Design review of a nanobody against a Nematocida trafficking protein particle complex subunit

The target is a trafficking protein particle complex subunit from Nematocida, possibly a single domain of it.

Target sequence: MIHGVLIVNSCGGLIYDEIIPSAFSGDLNIDRVIAMASTIYTAMEILSSHGITQRAGKYTKMYLRYEKASLTAMKTQTDMIFVIIHDTADTAASILKYVENAHVSFVNSILHNPEYYVDDRISIKFLHLENARRN

Starting nanobody, numbered sequentially along the chain: QWQLVESGGGLVQAGGSLRLSCTASGFGAGYRARGWYRQTAGNEREWVAFITRFSITAYADSVKGRFTISRDNAKNTVYLQMNSLKPEDTAVYYCATRRSGSSEPESWGQGTPVTVSS

Structure prediction before any mutation:
């Protein structure tokens, strides 16, 4: 089950977040989520410095843990990073499929918008995790 | 300055468990990512695991599922719980720190030897 999605730029800046708060201990306000994105970016740099990356489709994949959850980071060819917070039992194939769909949604909903500037913070939810969980 | 002190190494039979500790003394240690590395004679240090200040963790494939890294910020201590130990886990284990955004470790402990007998 997916508990959250972050989109992070190549400099560690958070540009999108959709997190289901009940999946985590403590209060998740925007300042904590921004700090989390920066920390995830640092963790990814550490993994890269040790050569711990994998190819998954057209993405560069890195795997991290947070609390009882897993974090799968997928770096696109344009240096955008999709971070999926999910159950450890979720299969790698299911997470790759989700990232592929989210990437298409991002392109269609955000990049085709002529008013969107690269690296702008996106405040509009476009993945609708809460609705997907209800289905 | 500040120092990292590893402890908890020793001799254990294959299949057994050990818990390593890395205690930091001095100012600023609690804000840094900490990692475990290991080294056998004649080889370069091999990365094992790290933990960040938000307890985001990662593991080398050779130890994934067997080793668990954790931290106790009140004690400035990072732990490595090593289960299902194999003879190939025999090494000197080093703790290291890394500043946020740095590509290289900034400080190392003296190491704690671990021997896993068959």
């Amino acid at each position: 089950m997916i508990h959250g999605v972050l989109i992070v730029n190549s400099c560690g800046g958070l540009i999108y977040d959709e997190i289901i708060p009940s999946a985590f201990s403590g209060d998740l306000n925007i300042d904590r989520v921004i700090a989390m994105a920066s920390t995830i970016y640092t963790a990814m740099e550490i993994l890269s410095s040790h050569g711990i990356t994998q190819r998954a489709g057209k993405y560069t994949k890195m795997y991290l843990r947070y609390e009882k959850a897993s974090l799968t980071a997928m770096k696109t060819q344009t240096d955008m990073i999709f971070v999926i917070i999910h159950d450890t039992a979720d299969t790698a194939a299911s997470i790759l499929k989700y990232v592929e769909n989210a990437h298409v949604s991002f392109v269609n909903s955000i990049l085709h918008n002529p008013e969107y500037y690269v690296d702008d913070r996106i405040s509009i939810k476009f993945l609708h995790l809460e609705n997907a969980r209800r289905n | 300055q500040w120092q990292l002190v590893e402890s908890g190494g020793g001799l254990v039979q294959a299949g057994g468990s050990l818990r390593l500790s890395c205690t930091a003394s001095g100012f600023g240690a609690g804000y840094r990512a900490r990692g475990w590395y290991r080294q056998t004679a004649g080889n370069e240090r091999e990365w094992v695991a790290f933990i960040t200040r938000f307890s985001i963790t990662a593991y080398a494939d050779s130890v994934k599922g067997r080793f668990t890294i954790s931290r106790d910020n009140a004690k400035n201590t990072v732990y490595l719980q090593m289960n299902s130990l194999k003879p190939e886990d025999t090494a000197v284990y080093y703790c290291a720190t890394r500043r946020s955004g740095s590509s290289e470790p900034e400080s190392w402990g003296q190491g704690t030897p671990v021997t896993v007998s068959s």

All structures and outcomes here are computed predictions, not laboratory measurements.

Trial 1 changes the binder's Arg53 to Phe, in CDR2. With this mutation alone, the binder is predicted to fall far below the running best, the starting design. Arg53 has no stable contact with the target, so the contacts do not explain why the variant cannot be placed reliably.

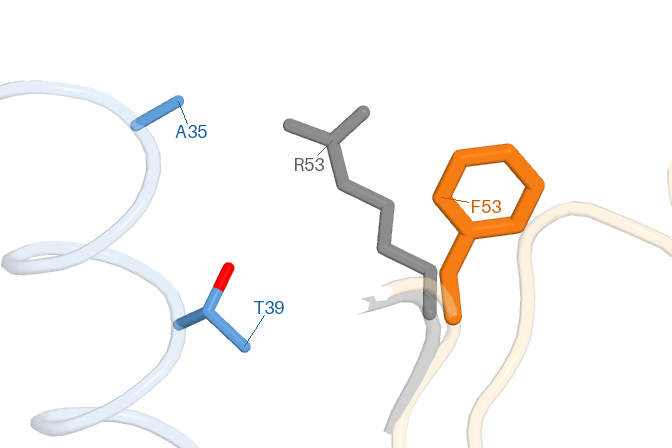
Arg53 to Phe overlaid on the earlier pose near target Ala35 and Thr39, with the old side chain gray, the new one orange and target residues blue. The close-ups each come from a single predicted structure, whose polar contacts are dashed; only those that persist from model to model count as bonds in the text.

Trial 2 changes Arg98 to Lys, in CDR3. In summary, it is a large predicted setback. Arg98 lies against target Ile46 and hydrogen-bonds to target His50, whereas the variant has no dependable binding mode. Lysine keeps the charge, so charge alone is probably not what this site needs.

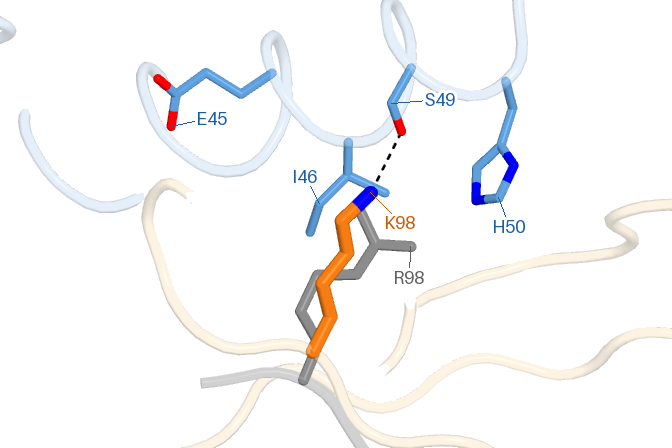
Arg98 to Lys, with target Glu45, Ile46, Ser49 and His50.

In trial 3, Ile56 to Ser in CDR2 is highly unfavorable for predicted binding. Ile56 sits between the target's helix residues Thr39 and Ile40 and its strand residues Leu64, Tyr66 and Leu71. The variant's placement is uncertain, but a small polar serine would likely leave this mostly hydrophobic pocket unfilled.

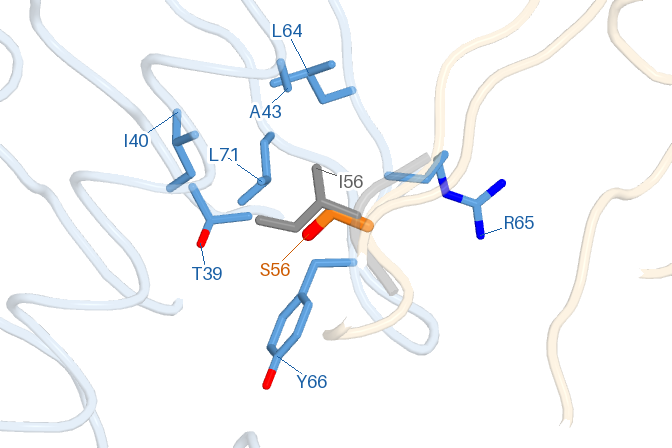
Ile56 to Ser overlaid on the earlier pose, with target Thr39, Ile40, Leu64, Tyr66 and Leu71.

Trial 4 changes Phe50 to Tyr, in CDR2. The predicted binding verdict: much worsened. Phe50 rests on target Ala43, Ile46 and Leu47, and the variant finds no convincing fit. That nonpolar patch may offer the added hydroxyl no partner.

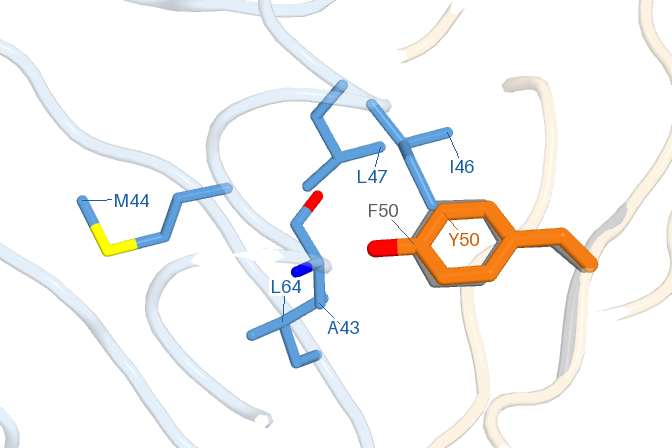
Phe50 to Tyr overlaid on the earlier pose, with target Ala43, Met44, Ile46 and Leu47.

Trial 5 changes Phe50 to Trp. As long as this mutation is included, the binder is expected to badly underperform the running best. No reliable complex emerges, and the larger ring is plausibly too bulky for the space against target Ala43, Ile46 and Leu47.

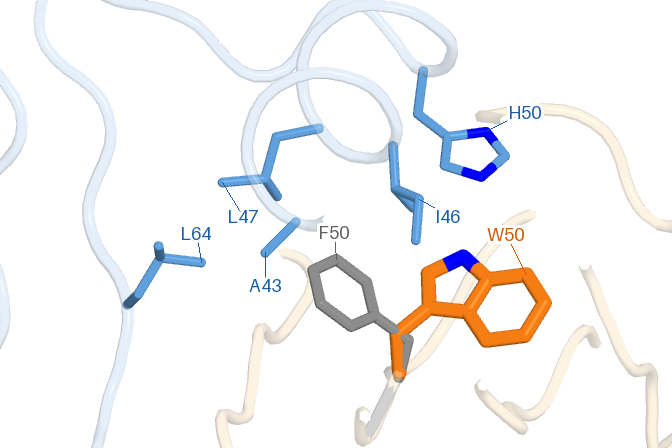
Phe50 to Trp overlaid on the earlier pose, with target Ala43, Ile46, Leu47 and His50.

Trial 6 combines Ala33 to Asp in CDR1, Arg53 to Lys and Phe54 to Ile in CDR2, and Gly101 to Pro in CDR3. Taken together, they are a predicted setback. Beforehand, Phe54 covers target Ala35 and Thr39, Ala33 grazes target Ile46, and Gly101 brushes target Thr42 and Glu45. The variant's contacts are uncertain, and no single mutation can take the blame.

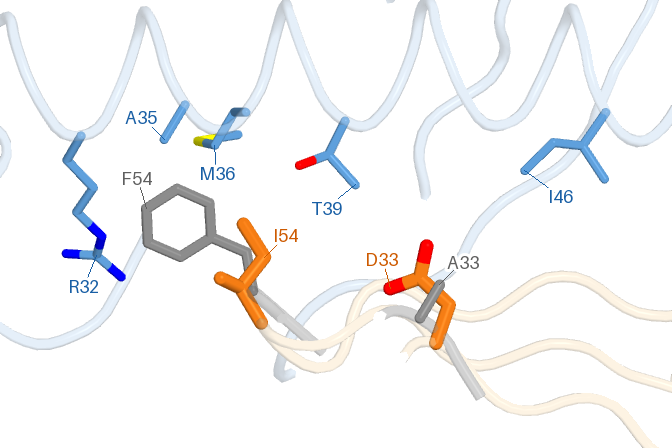
Phe54 to Ile and Ala33 to Asp, with target Arg32, Ala35, Met36, Thr39 and Ile46.

In trial 7, Ile56 to Val is strongly unfavorable for modelled binding. Valine stays hydrophobic and is only one carbon smaller, yet the binder no longer settles into a clear position. This suggests that the target pocket around Ile40, Leu64 and Tyr66 is sensitive to fit as well as polarity.

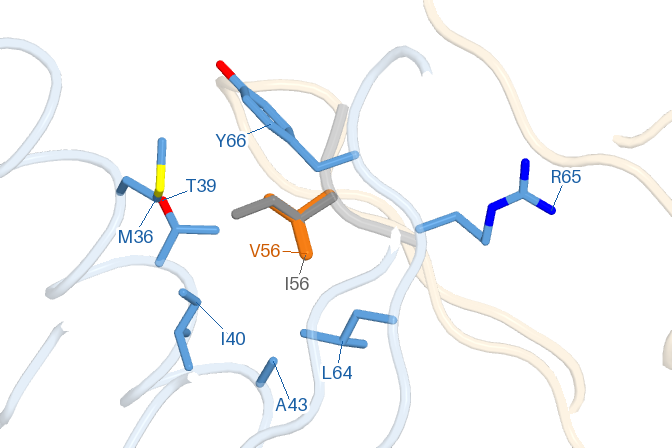
Ile56 to Val, with target Thr39, Ile40, Leu64 and Tyr66.

Trial 8 changes Ala58 to Ile, in CDR2. The computed verdict on binding: sharply worsened. The alanine methyl meets target Leu47, while the variant cannot be positioned with confidence. There may be too little room for a branched side chain.

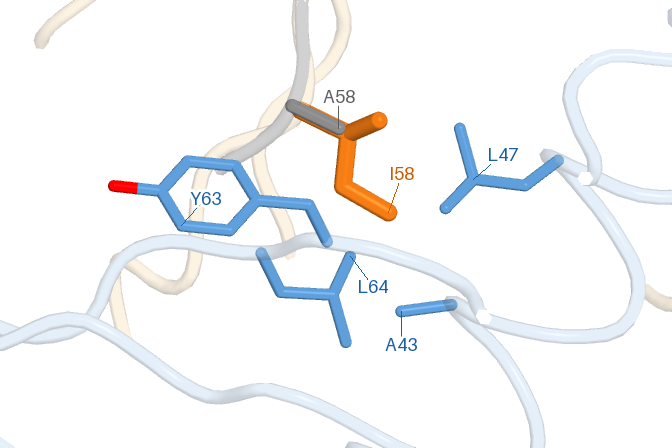
Ala58 to Ile overlaid on the earlier pose, with target Ala43, Leu47, Tyr63 and Leu64.

Trial 9 changes Ser55 to Ile, in CDR2. With it included, the binder is predicted to underperform the running best, which is still the starting design. Ser55 only skims target Arg65 and Tyr66, and the variant's placement is unclear. The cost might lie in loop shape more than in lost contact.

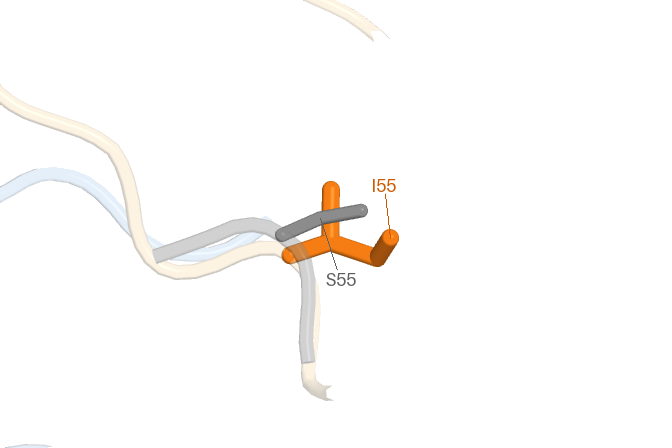
Ser55 to Ile, with no target residue close enough to be drawn.

Trial 10 combines Ala29 to Ser in CDR1 with Arg53 to Phe, Ser55 to Gly and Arg98 to Tyr. In summary, the set is a large predicted improvement and becomes the running best. Binder positions 29 and 53 make no lasting contact before or after, and Gly55 skims target Arg65 and Tyr66 as serine did. Tyr98 stays against target Ile46 but lacks the hydrogen bond to His50. Elsewhere, Phe54 gains target Arg32 and Ser103 gains target Ile46, while Ile56 loses target Thr39.

An aromatic ring may suit target Ile46, and glycine may relax the CDR2 turn, but neither mutation is tested alone. Arg53 to Phe, so damaging by itself, is evidently tolerated in this company.

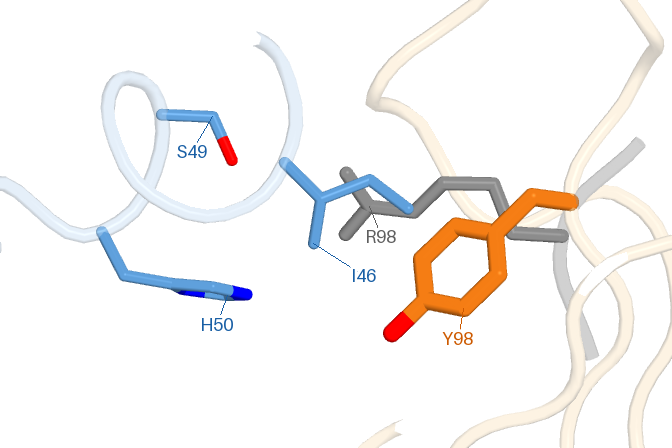
Arg98 to Tyr, with target Ile46, Ser49 and His50.

In trial 11, Ser103 to Tyr in CDR3 is unfavorable for predicted binding and is dropped. Tyrosine keeps serine's contacts with target Glu45 and Ile46 and adds packing and a backbone hydrogen bond with target Ser49. Binder Ile56 also regains target Thr39. These added contacts do not explain the decline.

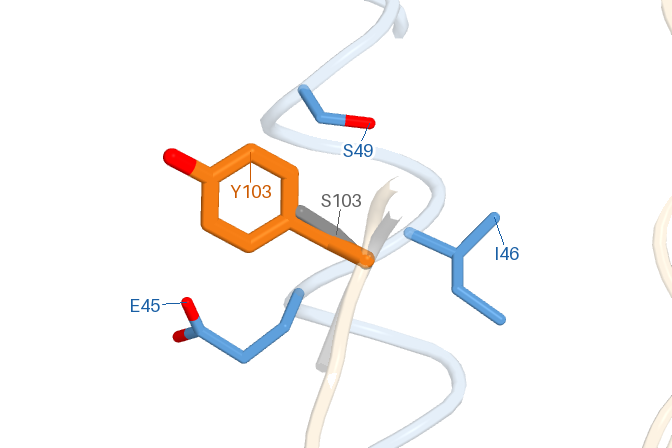
Ser103 to Tyr, with target Glu45, Ile46 and Ser49.

Trial 12 changes the binder's Arg32 to Ser, in CDR1. The predicted binding verdict: improved, so the mutation is carried forward. The arginine has no consistent target partner, and serine only brushes target Thr42. So light a touch suggests that the gain comes from removing bulk or charge near the interface.

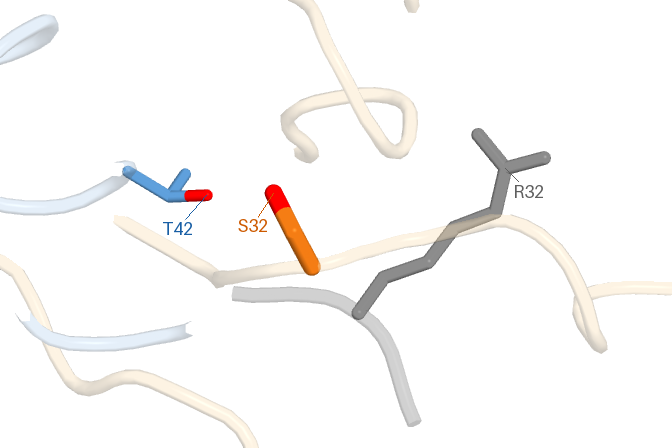
Binder Arg32 to Ser, with target Thr42.

Trial 13 changes Phe53 to Tyr. With this mutation included, the binder is expected to track the running best closely, and Phe53 stays. In the running best, Phe53 now leans on target Thr39, and tyrosine does the same. The hydroxyl appears to add little and cost little.

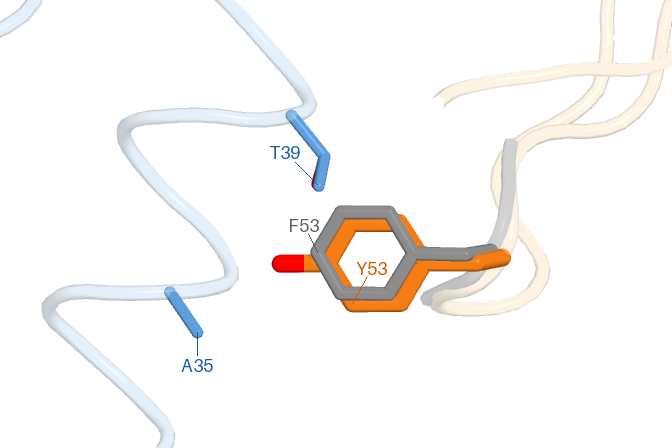
Phe53 to Tyr, with target Ala35 and Thr39.

Trial 14 changes Phe50 to Ile. In short, it is a predicted improvement and joins the running best. Isoleucine keeps the contacts with target Ala43 and Ile46 and gives up Leu47. Since tyrosine and tryptophan both fare badly in the starting design, a compact nonpolar side chain probably seats more comfortably against this helix.

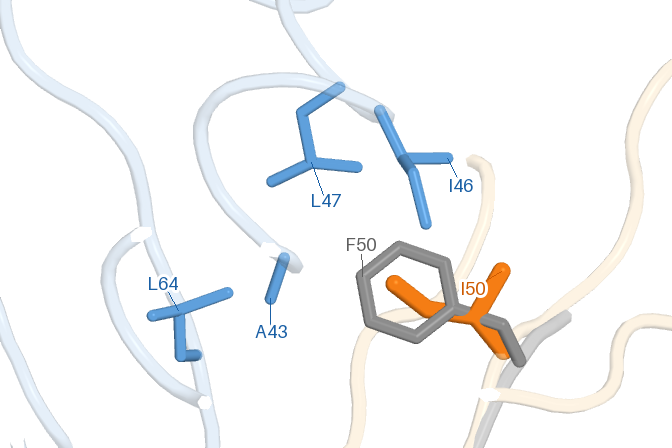
Phe50 to Ile, with target Ala43, Ile46, Leu47 and Leu64.

In trial 15, Ala58 to Trp is very unfavorable for computed binding. Where alanine meets only target Leu47, tryptophan also reaches Ala43, Met62 and Leu64. Binder Tyr31 picks up target Ala35, and Ser100 hydrogen-bonds to target Ser38. However, Ile50 loses target Ala43, Ile56 loses target Ile40, and the backbone hydrogen bond between Thr57 and target Arg65 disappears. The large ring seems to wedge CDR2 out of place, consistent with the result for isoleucine here.

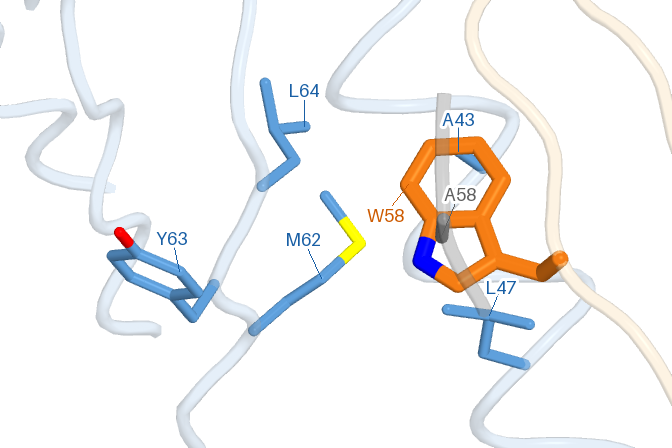
Ala58 to Trp, with target Ala43, Leu47, Met62 and Leu64.

Trial 16 changes Thr52 to Asn, in CDR2. The modelled binding verdict: greatly worsened. Thr52 sits against target Thr39, and the variant yields no trustworthy arrangement. Asparagine is longer and lacks threonine's methyl group, which may spoil a close fit.

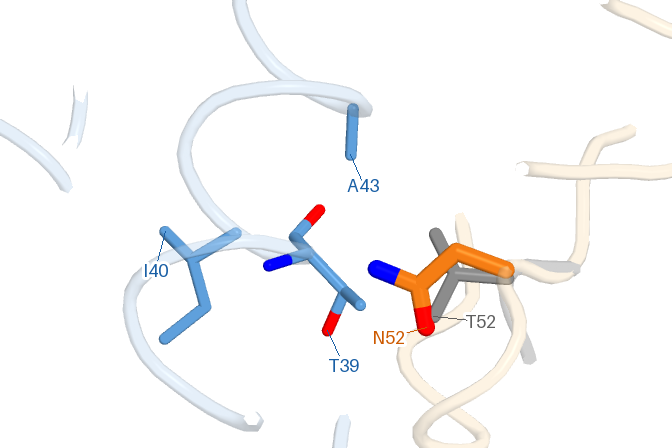
Thr52 to Asn overlaid on the earlier pose, with target Thr39, Ile40 and Ala43.

Trial 17 combines Ser32 to Gly, Phe54 to Tyr, Ile56 to Tyr and Thr57 to Trp. As long as this set is included, the binder is predicted to trail the running best by a wide margin. Gly32 loses the light touch on target Thr42. Phe54 by now spans target Leu28, Arg32, Ala35, Met36, Thr39 and Tyr66, of which Tyr54 keeps only Ala35, Met36 and Thr39. Tyr56 retains target Ile40 and Tyr66 but trades Leu64 for Met36, Thr39 and Leu71. Trp57 preserves the backbone bond to target Arg65 and adds packing against Arg65 and Tyr66. The larger side chains may crowd one another, though their effects cannot be separated.

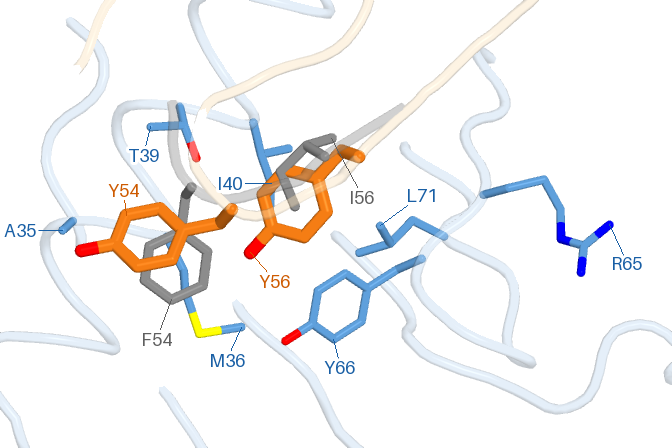
Ile56 to Tyr and Phe54 to Tyr, with target Ala35, Met36, Thr39, Ile40, Tyr66 and Leu71.

The best design overall comes from trial 14 and carries Ala29 to Ser, Arg32 to Ser, Phe50 to Ile, Arg53 to Phe, Ser55 to Gly and Arg98 to Tyr. It is predicted to bind far better than the start, with a confidently modelled interface.

Final sequence: QWQLVESGGGLVQAGGSLRLSCTASGFGSGYSARGWYRQTAGNEREWVAIITFFGITAYADSVKGRFTISRDNAKNTVYLQMNSLKPEDTAVYYCATYRSGSSEPESWGQGTPVTVSS

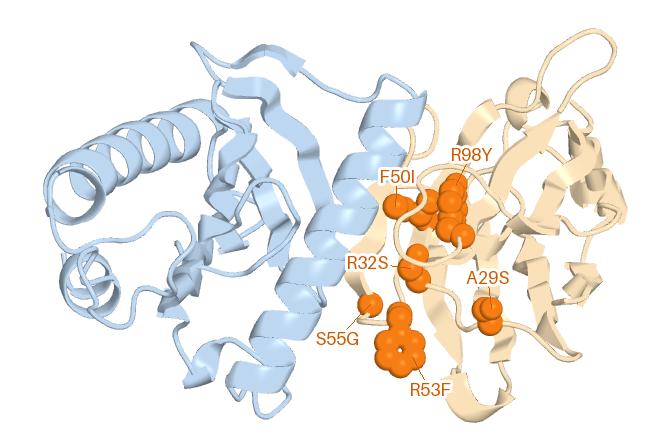
The whole final complex, with the target pale blue, the binder pale orange and side chains that differ from the start as orange spheres.

The predictions favor a binder whose CDR2 fits closely against the target's largely hydrophobic helix face and neighboring strand. They favor a compact nonpolar Ile50 on target Ala43 and Ile46, a short branched Thr52 on target Thr39, and Ile56 in the pocket of target Ile40, Leu64 and Tyr66. Position 58 does best as a small alanine beside target Leu47, with the Thr57 backbone still bonded to target Arg65. Aromatic Phe54 covers the area around target Ala35 and Met36, although its replacements are tested only in combinations.

Outside CDR2, the favored design keeps framework Tyr37 hydrogen-bonded to target His50 and Trp47 against target Leu47, His50 and Ile52, with neither position varied. It has small serines at binder positions 32 and 103, and Tyr98 on target Ile46, which is supported only as a set with Ser29, Phe53 and Gly55.

The predictions argue against larger rings at binder position 50, smaller side chains at 56, bulk at 55, 58 or 103, asparagine at 52, lysine at 98, and Phe53 introduced alone. On this surface they reward a close fit more than additional contacts.